Interviewer: How does a nanobody grip a surface where greasy side chains lie among acids and histidines, so that covering the former risks leaving the latter without water or a partner? The target is a RapZ C-terminal domain-containing protein from Corynebacterium diphtheriae.

Target sequence: MIHLISCSAKTAKNLKEKYPHAAMVDVRHLHDPSPTCQDLFGDDLQVFDAMTNTYADKLMVFNAIGLVSQEAKTHGKVIVFCEGGWQRSVAIVEHAAMSLIGYRVKITHMEAIPQNPNLTPHDVLQMMRSELADMRRYDEPLTVEEFAYHVHNLEEALGETDV

Starting nanobody: ELQLVESGGGLVQAGGSLTVSCAASGFTFSNYYMGWSRQAPGKERELVAAILSDGFTGKADTVKGRFTISRDNAKNTLYLQMNSLKPEDTAMYYCAKSNKIGGNRIYYWGQGTQVTVSG

A model of the two together, with the target as the first chain:
């Protein structure tokens, strides 16, 4: 099974220690969409449009997409990171997955909760159901970071406050 | 209420063409990744094409060069244009909706439309 992970540069350091054989793809050199895409998560079409605004930017983005797809086929686990982990790395992972249709692909966006204000309780429940199915099917446990991500999602979606 | 209604299936001869469509309602269509899955008798359901909210597409190798996925966000409609059809393409075709953030490709499925390729 192929596993694509988007995250911040800080989280990428921790994940590399846990998964020393995972491929690491740094996408911080790609055009930063944040000036025109404030608070949009990397799966929003405006983020990809901003990242590909010029021909030169488009070439760099497509090269990054191709690299991630190739590394996924070789290493099985690819950690894609930018500085904040919620725009560029997310967009690259989502687009690279389109070259992997027909493969078994798991996608984890490590920064989704803090930067995605549109999550509903239903969205979170569907994400958790898929995660549980993958854990059972592949016998692959969650990392502490992945577990904390899902706990945070559920707490936010249920409207629970800090203790 | 979320609904996905497929249509346009039918019987077609090998080498022929067919377009299936999916009418979506109950969610903001333009915000979601969409796809087409198929299930042949006795086989597992497989994703054959997907399209991101920005229009970027992906296709399985078995259908590359023959199938084209597209979306019309103004009409909340997803399309699959199938050309050079083969008997192996015979299946129930399902419209699929992913979760909003693309995660583990959680798909909600419609009822399906039958495509039968003879000859």
């Amino acid at each position: 099974m192929i596993h694509l992970i988007s995250c911040s540069a800080k989280t990428a350091k921790n994940l590399k220690e846990k998964y020393p054989h995972a491929a690491m793809v740094d996408v911080r050199h790609l055009h930063d969409p944040s000036p025109t895409c404030q608070d949009l998560f990397g799966d929003d079409l405006q983020v990809f449009d901003a990242m590909t605004n010029t021909y030169a930017d488009k070439l760099m983005v497509f090269n990054a997409i191709g690299l991630v797809s190739q590394e996924a086929k070789t290493h099985g686990k690819v950690i894609v990171f930018c500085e904040g982990g919620w725009q560029r790395s997310v967009a690259i992972v989502e687009h690279a997955a389109m070259s992997l249709i027909g493969y078994r692909v798991k996608i984890t966006h490590m920064e989704a909760i803090p930067q995605n204000p549109n999550l509903t309780p239903h969205d979170v429940l569907q994400m958790m159901r898929s995660e549980l199915a993958d854990m059972r099917r592949y016998d692959e446990p969650l990392t502490v970071e992945e577990f904390a991500y899902h706990v945070h999602n559920l707490e936010e979606a249920l409207g629970e406050t800090d203790v | 209420e979320l609904q996905l209604v497929e249509s346009g299936g039918g019987l077609v001869q090998a080498g022929g063409s067919l377009t299936v469509s999916c009418a979506a309602s109950g969610f903001t269509f333009s915000n979601y990744y969409m796809g087409w899955s198929r299930q042949a008798p006795g086989k597992e359901r497989e994703l054959v094409a997907a399209i991101l909210s920005d229009g970027f597409t992906g296709k399985a190798d078995t259908v590359k060069g023959r199938f084209t996925i597209s979306r019309d966000n103004a009409k909340n409609t997803l399309y699959l244009q199938m050309n050079s059809l083969k008997p192996e393409d015979t299946a129930m075709y399902y419209c699929a909706k992913s979760n909003k953030i693309g995660g583990n490709r959680i798909y909600y499925w419609g009822q399906g439309t039958q495509v039968t390729v003879s000859g």

Designer: It has to match both shape and polarity. Every structure and outcome here is a model's prediction, untested by experiment. Numbering runs sequentially along each chain, not by an antibody scheme, and each trial alters the working design, the best binder so far.

Interviewer: What comes of tyrosine 33 to arginine, aspartate 54 to alanine, glycine 103 to serine and arginine 105 to lysine?

Designer: The variant underperforms badly in silico, with no reliable placement. Binder Tyr33 in CDR1 originally rests against target Glu94, while Asp54 in CDR2 touches target Leu45 and hydrogen-bonds to target His95. Alanine cannot make that bond, which may contribute.

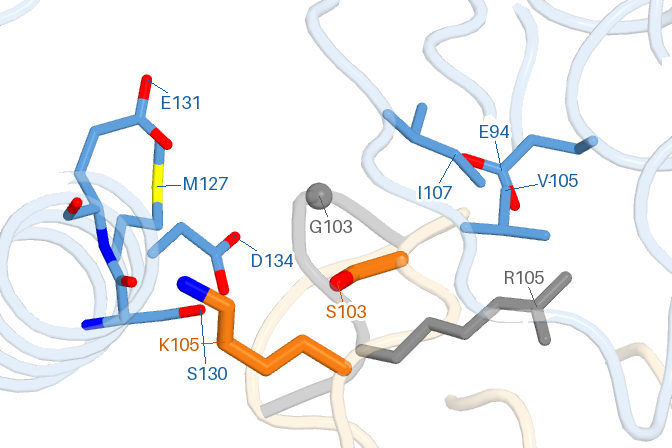
Arginine 105 to lysine and glycine 103 to serine, overlaid on the earlier pose, with old side chains gray, new ones orange and target residues, including Val105 and Ile107, blue. Throughout, dashed lines are the polar contacts of just the one model drawn; a bond that most other predictions lack is treated as absent in the text.

Interviewer: And glycine 58 to asparagine, isoleucine 101 to tyrosine and glycine 102 to lysine?

Designer: Binding is far less likely, by the model, and no clear pose emerges. Binder Ile101 in CDR3 had nestled against target Phe41, Leu119 and Met127. All three replacements add bulk, so crowding is plausible.

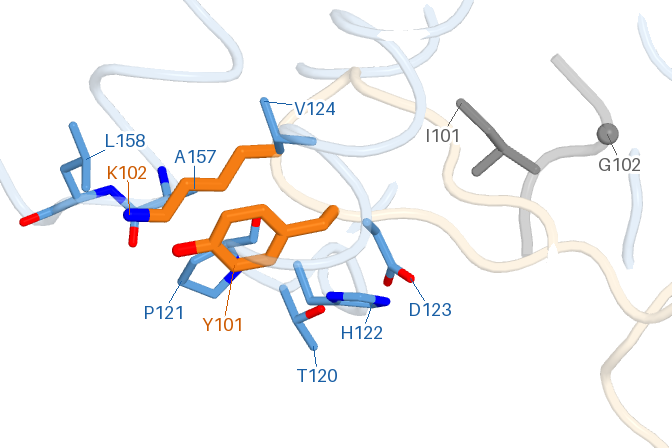
Isoleucine 101 to tyrosine and glycine 102 to lysine, overlaid on the earlier pose near target Asp123 and Val124.

Interviewer: What about aspartate 54 to asparagine, glycine 58 to methionine, lysine 59 to leucine and asparagine 104 to tyrosine?

Designer: They are predicted to destabilize the complex severely, leaving its geometry uncertain. Binder Asn104 had hydrogen-bonded to target Ser130 and Glu131, so polar contacts in both CDR2 and CDR3 are at risk.

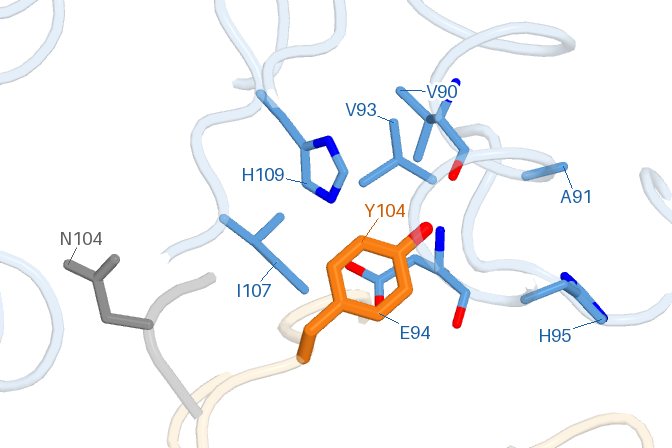
Asparagine 104 to tyrosine, overlaid on the earlier pose near target Glu94 and His109.

Interviewer: Aspartate 54 to glycine, phenylalanine 56 to serine and isoleucine 106 to valine?

Designer: This set heavily underperforms in silico and cannot be placed reliably. Binder Phe56 had covered target Phe62, His95 and Met98, and binder Ile106 had met target Gln126, Met127 and Ser130. Smaller side chains probably surrender packing.

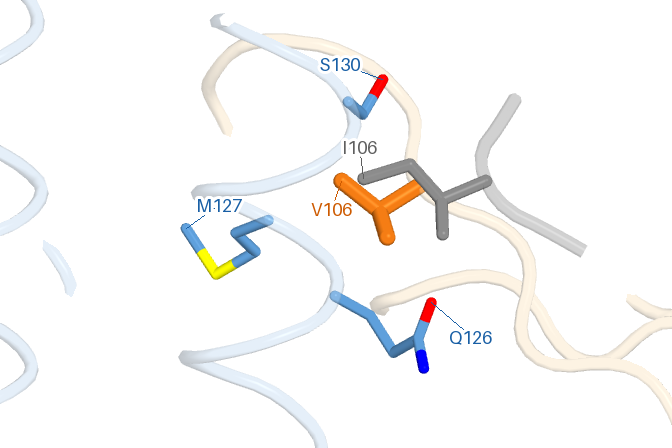
Isoleucine 106 to valine beside target Gln126, Met127 and Ser130.

Interviewer: How do aspartate 54 to leucine and asparagine 99 to phenylalanine fare?

Designer: By the model, the pair is much less likely to bind, and the pose is unresolved. Leucine roughly matches aspartate's size but cannot hydrogen-bond to target His95. The new ring at binder position 99, which only grazed target Met127, could also be responsible.

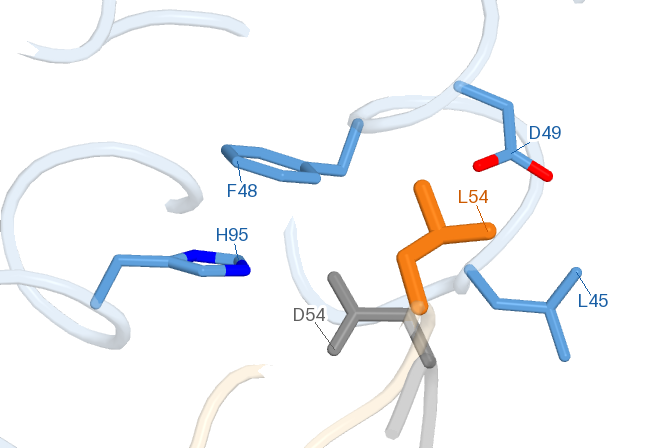
Aspartate 54 to leucine, overlaid on the earlier pose near target Leu45 and His95.

Interviewer: And tyrosine 33 to lysine with isoleucine 101 to histidine?

Designer: That greatly outperforms the start in silico and becomes the working design. Lys33 replaces simple packing with a salt bridge to target Glu94. His101 keeps target Phe41, meets target Gln115 and hydrogen-bonds to target Asp43. The binder shifts, pairing its framework Glu44 with target Arg137 but losing the bond to target Glu131. Better pairing with the target's acids may explain the joint gain.

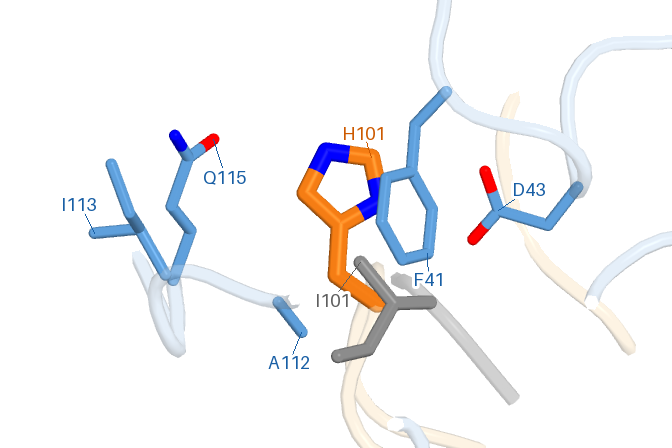
Isoleucine 101 to histidine near target Phe41, Asp43 and Gln115, with the old binder overlaid on the new pose.

Interviewer: What about serine 98 to glutamine, lysine 100 to tyrosine, histidine 101 to isoleucine and tyrosine 107 to tryptophan?

Designer: These CDR3 changes are predicted to stabilize the complex, and all carry forward. Gln98 and Tyr100, at previously little-used positions, both hydrogen-bond to target Glu94, and the tyrosine leans on target His109. Binder Ile101 leaves the histidine's partners for target Met127 and Asn153, while Trp107 stays peripheral. The pose shifts again, and binder residues 103 to 105 hydrogen-bond along a target strand, which may matter as much as any new side chain.

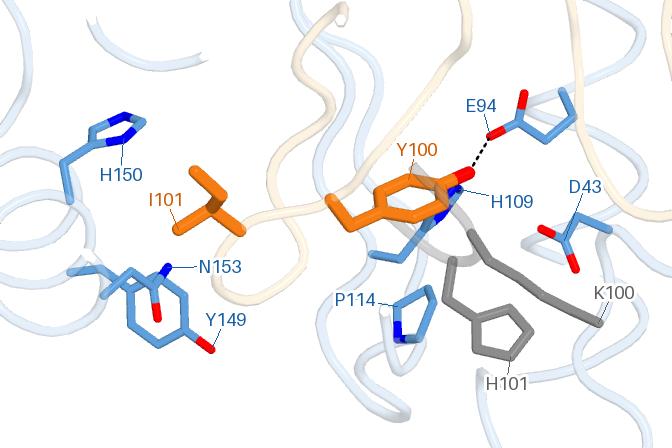
Histidine 101 to isoleucine and lysine 100 to tyrosine near target Glu94, His109 and Asn153, with the old binder overlaid on the new pose.

Interviewer: Glycine 58 to isoleucine and lysine 59 to valine?

Designer: The result underperforms sharply in silico, without a dependable pose. Both CDR2 positions had only brushed target Met98 and Ile101. Branched side chains may lack room there or distort the binder's backbone.

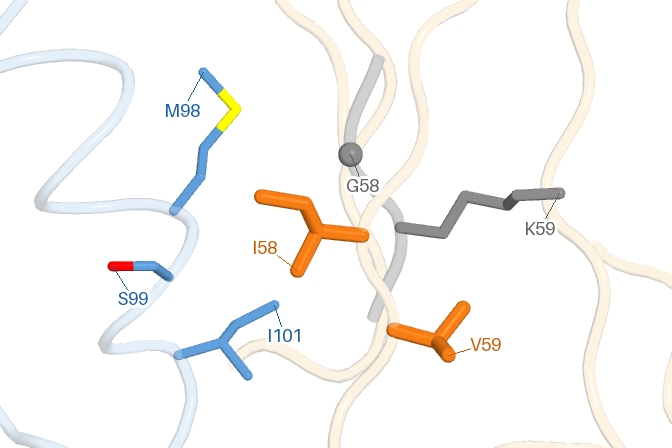
Glycine 58 to isoleucine and lysine 59 to valine beside target Met98 and Ile101.

Interviewer: What follows from aspartate 54 to serine, phenylalanine 56 to isoleucine and glutamine 98 to lysine?

Designer: Strong destabilization is predicted, with no settled arrangement. The original residues supplied hydrogen bonds to target His95 and Glu94 and packing around target Phe62, so the blame cannot be apportioned.

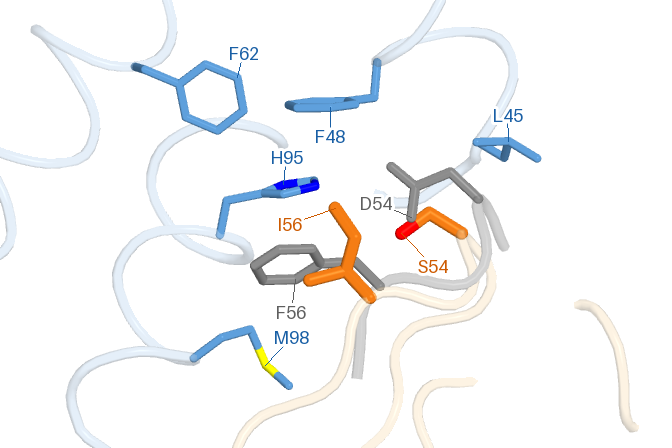
Phenylalanine 56 to isoleucine and aspartate 54 to serine near target Leu45, Phe62 and His95.

Interviewer: And phenylalanine 56 to tyrosine with tyrosine 100 to tryptophan?

Designer: They perform about level in silico, so the working design stays. Tyr56 keeps the same neighbors. Trp100 gives up hydrogen bonds but lies against target Glu94, Ile107 and His109, so broader packing may compensate.

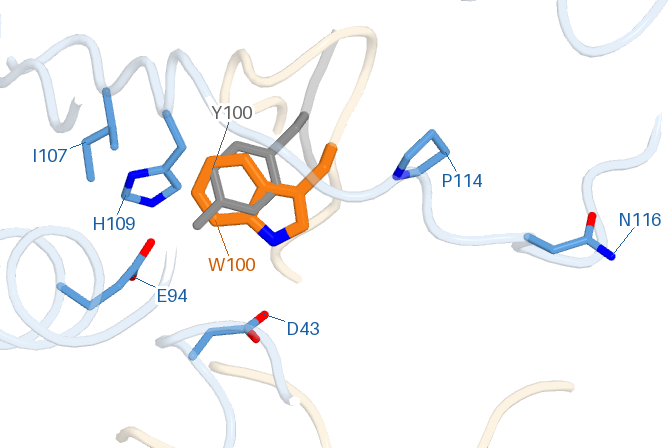
Tyrosine 100 to tryptophan beside target Glu94, Ile107 and His109.

Interviewer: How about glycine 58 to arginine and glutamine 98 to serine?

Designer: The model makes binding far less likely and finds no convincing pose. Serine is probably too short to reach target Glu94, but earlier designs docked with it, which casts suspicion on the bulky arginine.

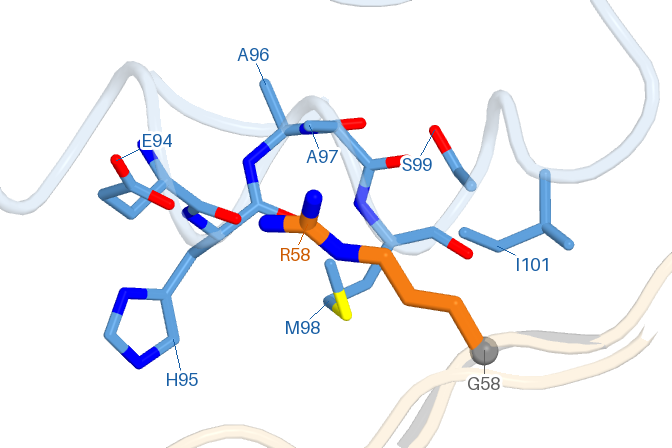
Glycine 58 to arginine, overlaid on the earlier pose near target Met98 and Ile101.

Interviewer: Serine 53 to histidine with glycine 58 to isoleucine?

Designer: This underperforms by a wide margin in silico, its placement uncertain. Binder Ser53 had only skimmed target residues 43 to 45, and Gly58 also made little contact. Such positions may still need to be small.

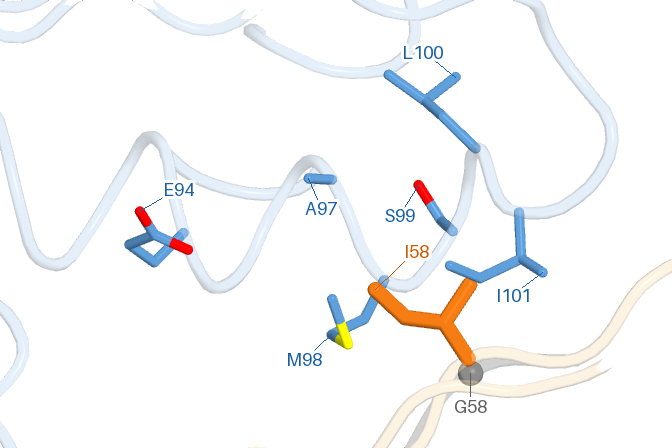
Glycine 58 to isoleucine, overlaid on the earlier pose near target Met98 and Ser99.

Interviewer: What of alanine 50 to serine, asparagine 99 to histidine, isoleucine 101 to valine and glycine 103 to arginine?

Designer: Together they are predicted to destabilize the complex greatly. Ser50 and His99 retain target Met98 and Met127, respectively. Val101 trades target Met127 and Asn153 for Tyr149 and His150, while Arg103 keeps the backbone bond to target His109 and adds target Met110. These contacts do not explain so large a loss.

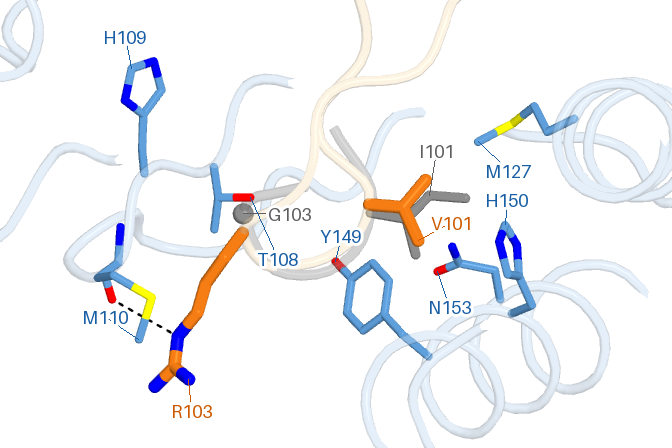
Isoleucine 101 to valine and glycine 103 to arginine near target His109, Met110 and Tyr149.

Interviewer: And aspartate 54 to tyrosine, glycine 58 to phenylalanine, lysine 59 to isoleucine and tyrosine 100 to lysine?

Designer: That variant is much less likely to bind, by the model, and has no trustworthy pose. It removes the aspartate bonded to target His95 and the ring against target His109, and may overcrowd CDR2.

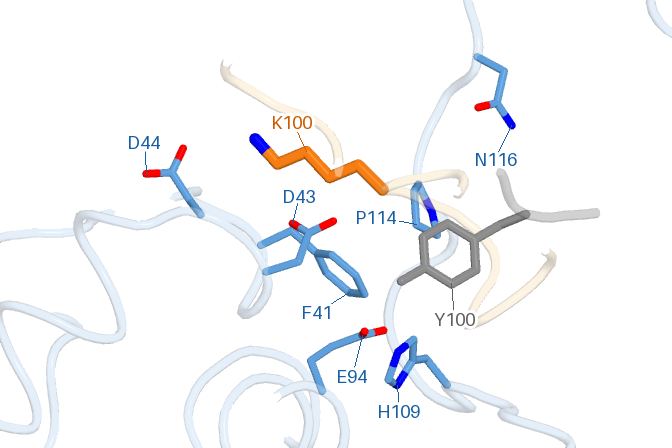
Tyrosine 100 to lysine, overlaid on the earlier pose near target Glu94 and His109.

Interviewer: Glycine 26 to histidine, lysine 33 to tryptophan, alanine 50 to phenylalanine and glutamine 98 to asparagine?

Designer: In silico it underperforms severely and cannot be positioned with confidence. Binder Lys33 and Gln98 had both engaged target Glu94, and a ring may not fit where Ala50 met target Met98.

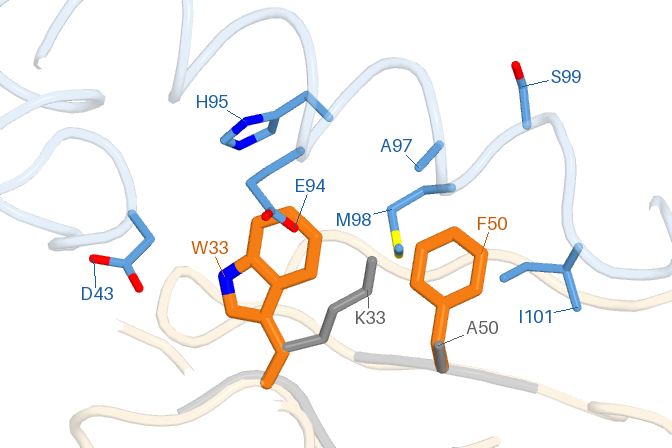
Lysine 33 to tryptophan and alanine 50 to phenylalanine, overlaid on the earlier pose near target Glu94 and Met98.

Interviewer: What about isoleucine 51 to methionine and glycine 103 to valine?

Designer: Predicted stability is essentially unchanged, and neither is kept. Position 51 still scarcely reaches the target. Val103 preserves the backbone bond to target His109 and adds packing on target Thr108 and Met110. Binder Arg105 gains salt bridges to target Asp43 and Glu94, but it and Tyr100 each lose a hydrogen bond, perhaps cancelling the benefit.

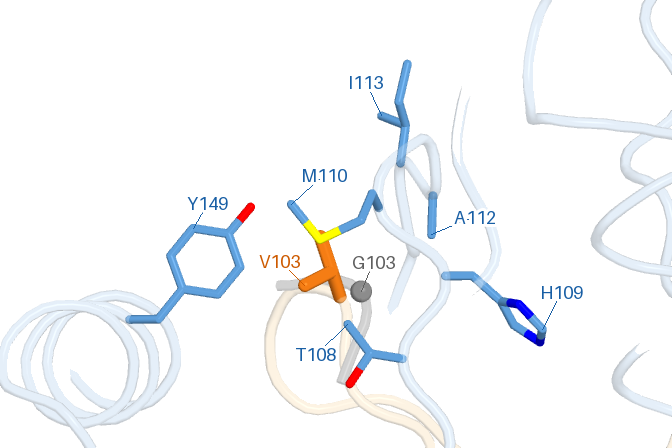
Glycine 103 to valine beside target Thr108, His109 and Met110.

Interviewer: And lysine 33 to threonine, phenylalanine 56 to isoleucine and isoleucine 106 to serine?

Designer: The trio outperforms the working design in silico and is carried forward. Ile56 keeps target His95 and exchanges target Phe62 and Met98 for Phe48. Yet Thr33 loses the salt bridge to target Glu94, and Ser106 largely releases target Met127 and Glu131, so the contacts leave the gain unexplained.

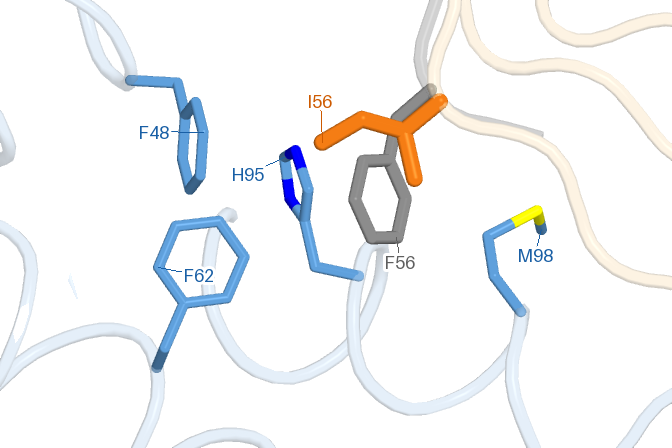
Phenylalanine 56 to isoleucine among target Phe48, Phe62, His95 and Met98.

Interviewer: How do leucine 52 to threonine and asparagine 104 to tryptophan fare?

Designer: Binding becomes less likely, by the model. Thr52 keeps target Met98 but loses His95, and binder Asp54 loses its bond to that histidine too. Trp104 lies against target Lys106 and Leu142, abandoning hydrogen bonds to target Thr108, Tyr149 and Asn153, which a compact amide seems better shaped to make.

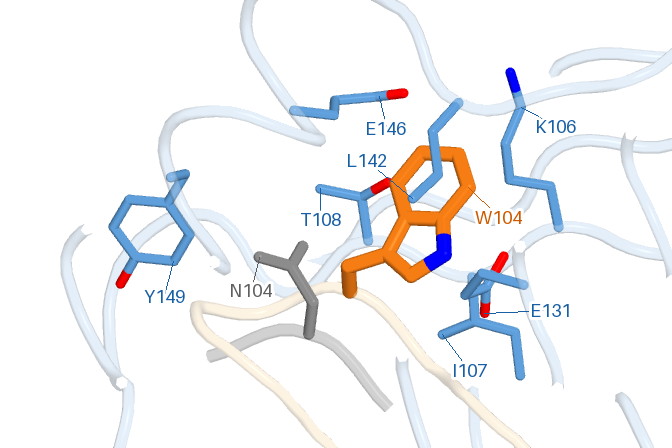
Asparagine 104 to tryptophan near target Lys106, Thr108, Leu142 and Tyr149.

Interviewer: Which design ranks highest overall?

Designer: The working design with Thr33, Ile56, Gln98, Tyr100, Ser106 and Trp107, which far outperforms the start in silico and has a confidently modelled interface.

Its sequence: ELQLVESGGGLVQAGGSLTVSCAASGFTFSNYTMGWSRQAPGKERELVAAILSDGITGKADTVKGRFTISRDNAKNTLYLQMNSLKPEDTAMYYCAKQNYIGGNRSWYWGQGTQVTVSG

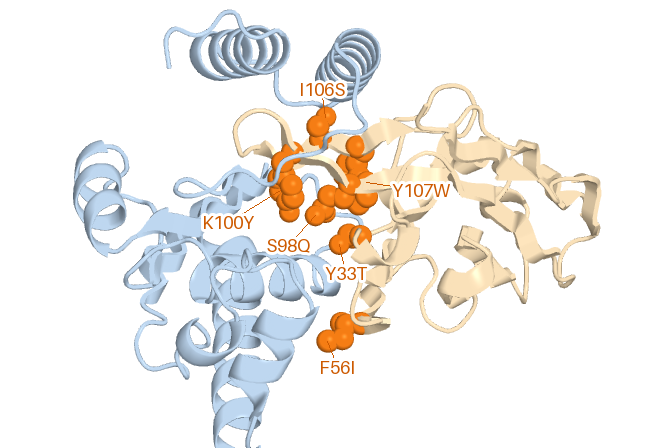
The whole final complex, with the target pale blue, the binder pale orange and side chains that differ from the start as orange spheres.

Interviewer: So what does this target want from a binder?

Designer: Around target His95 and Met98, the predictions favor a small Ala50, a nonpolar Leu52, a hydrogen-bonding Asp54 and an aliphatic or aromatic residue at 56. The binder's framework helps, with Leu47 and Ala60 against target Ile101.

In CDR3 they favor Gln98 bonding to target Glu94, an aromatic at 100 against target His109, isoleucine at 101 against target Met127, and a small amide at 104. The backbone at binder positions 103 and 105 pairs with target His109 and Ile107. A salt bridge from binder position 33 appears dispensable.

They disfavor replacing binder Asp54 or enlarging Gly58. Every variant doing either fares far worse, though always alongside other changes, so both cautions remain inferences.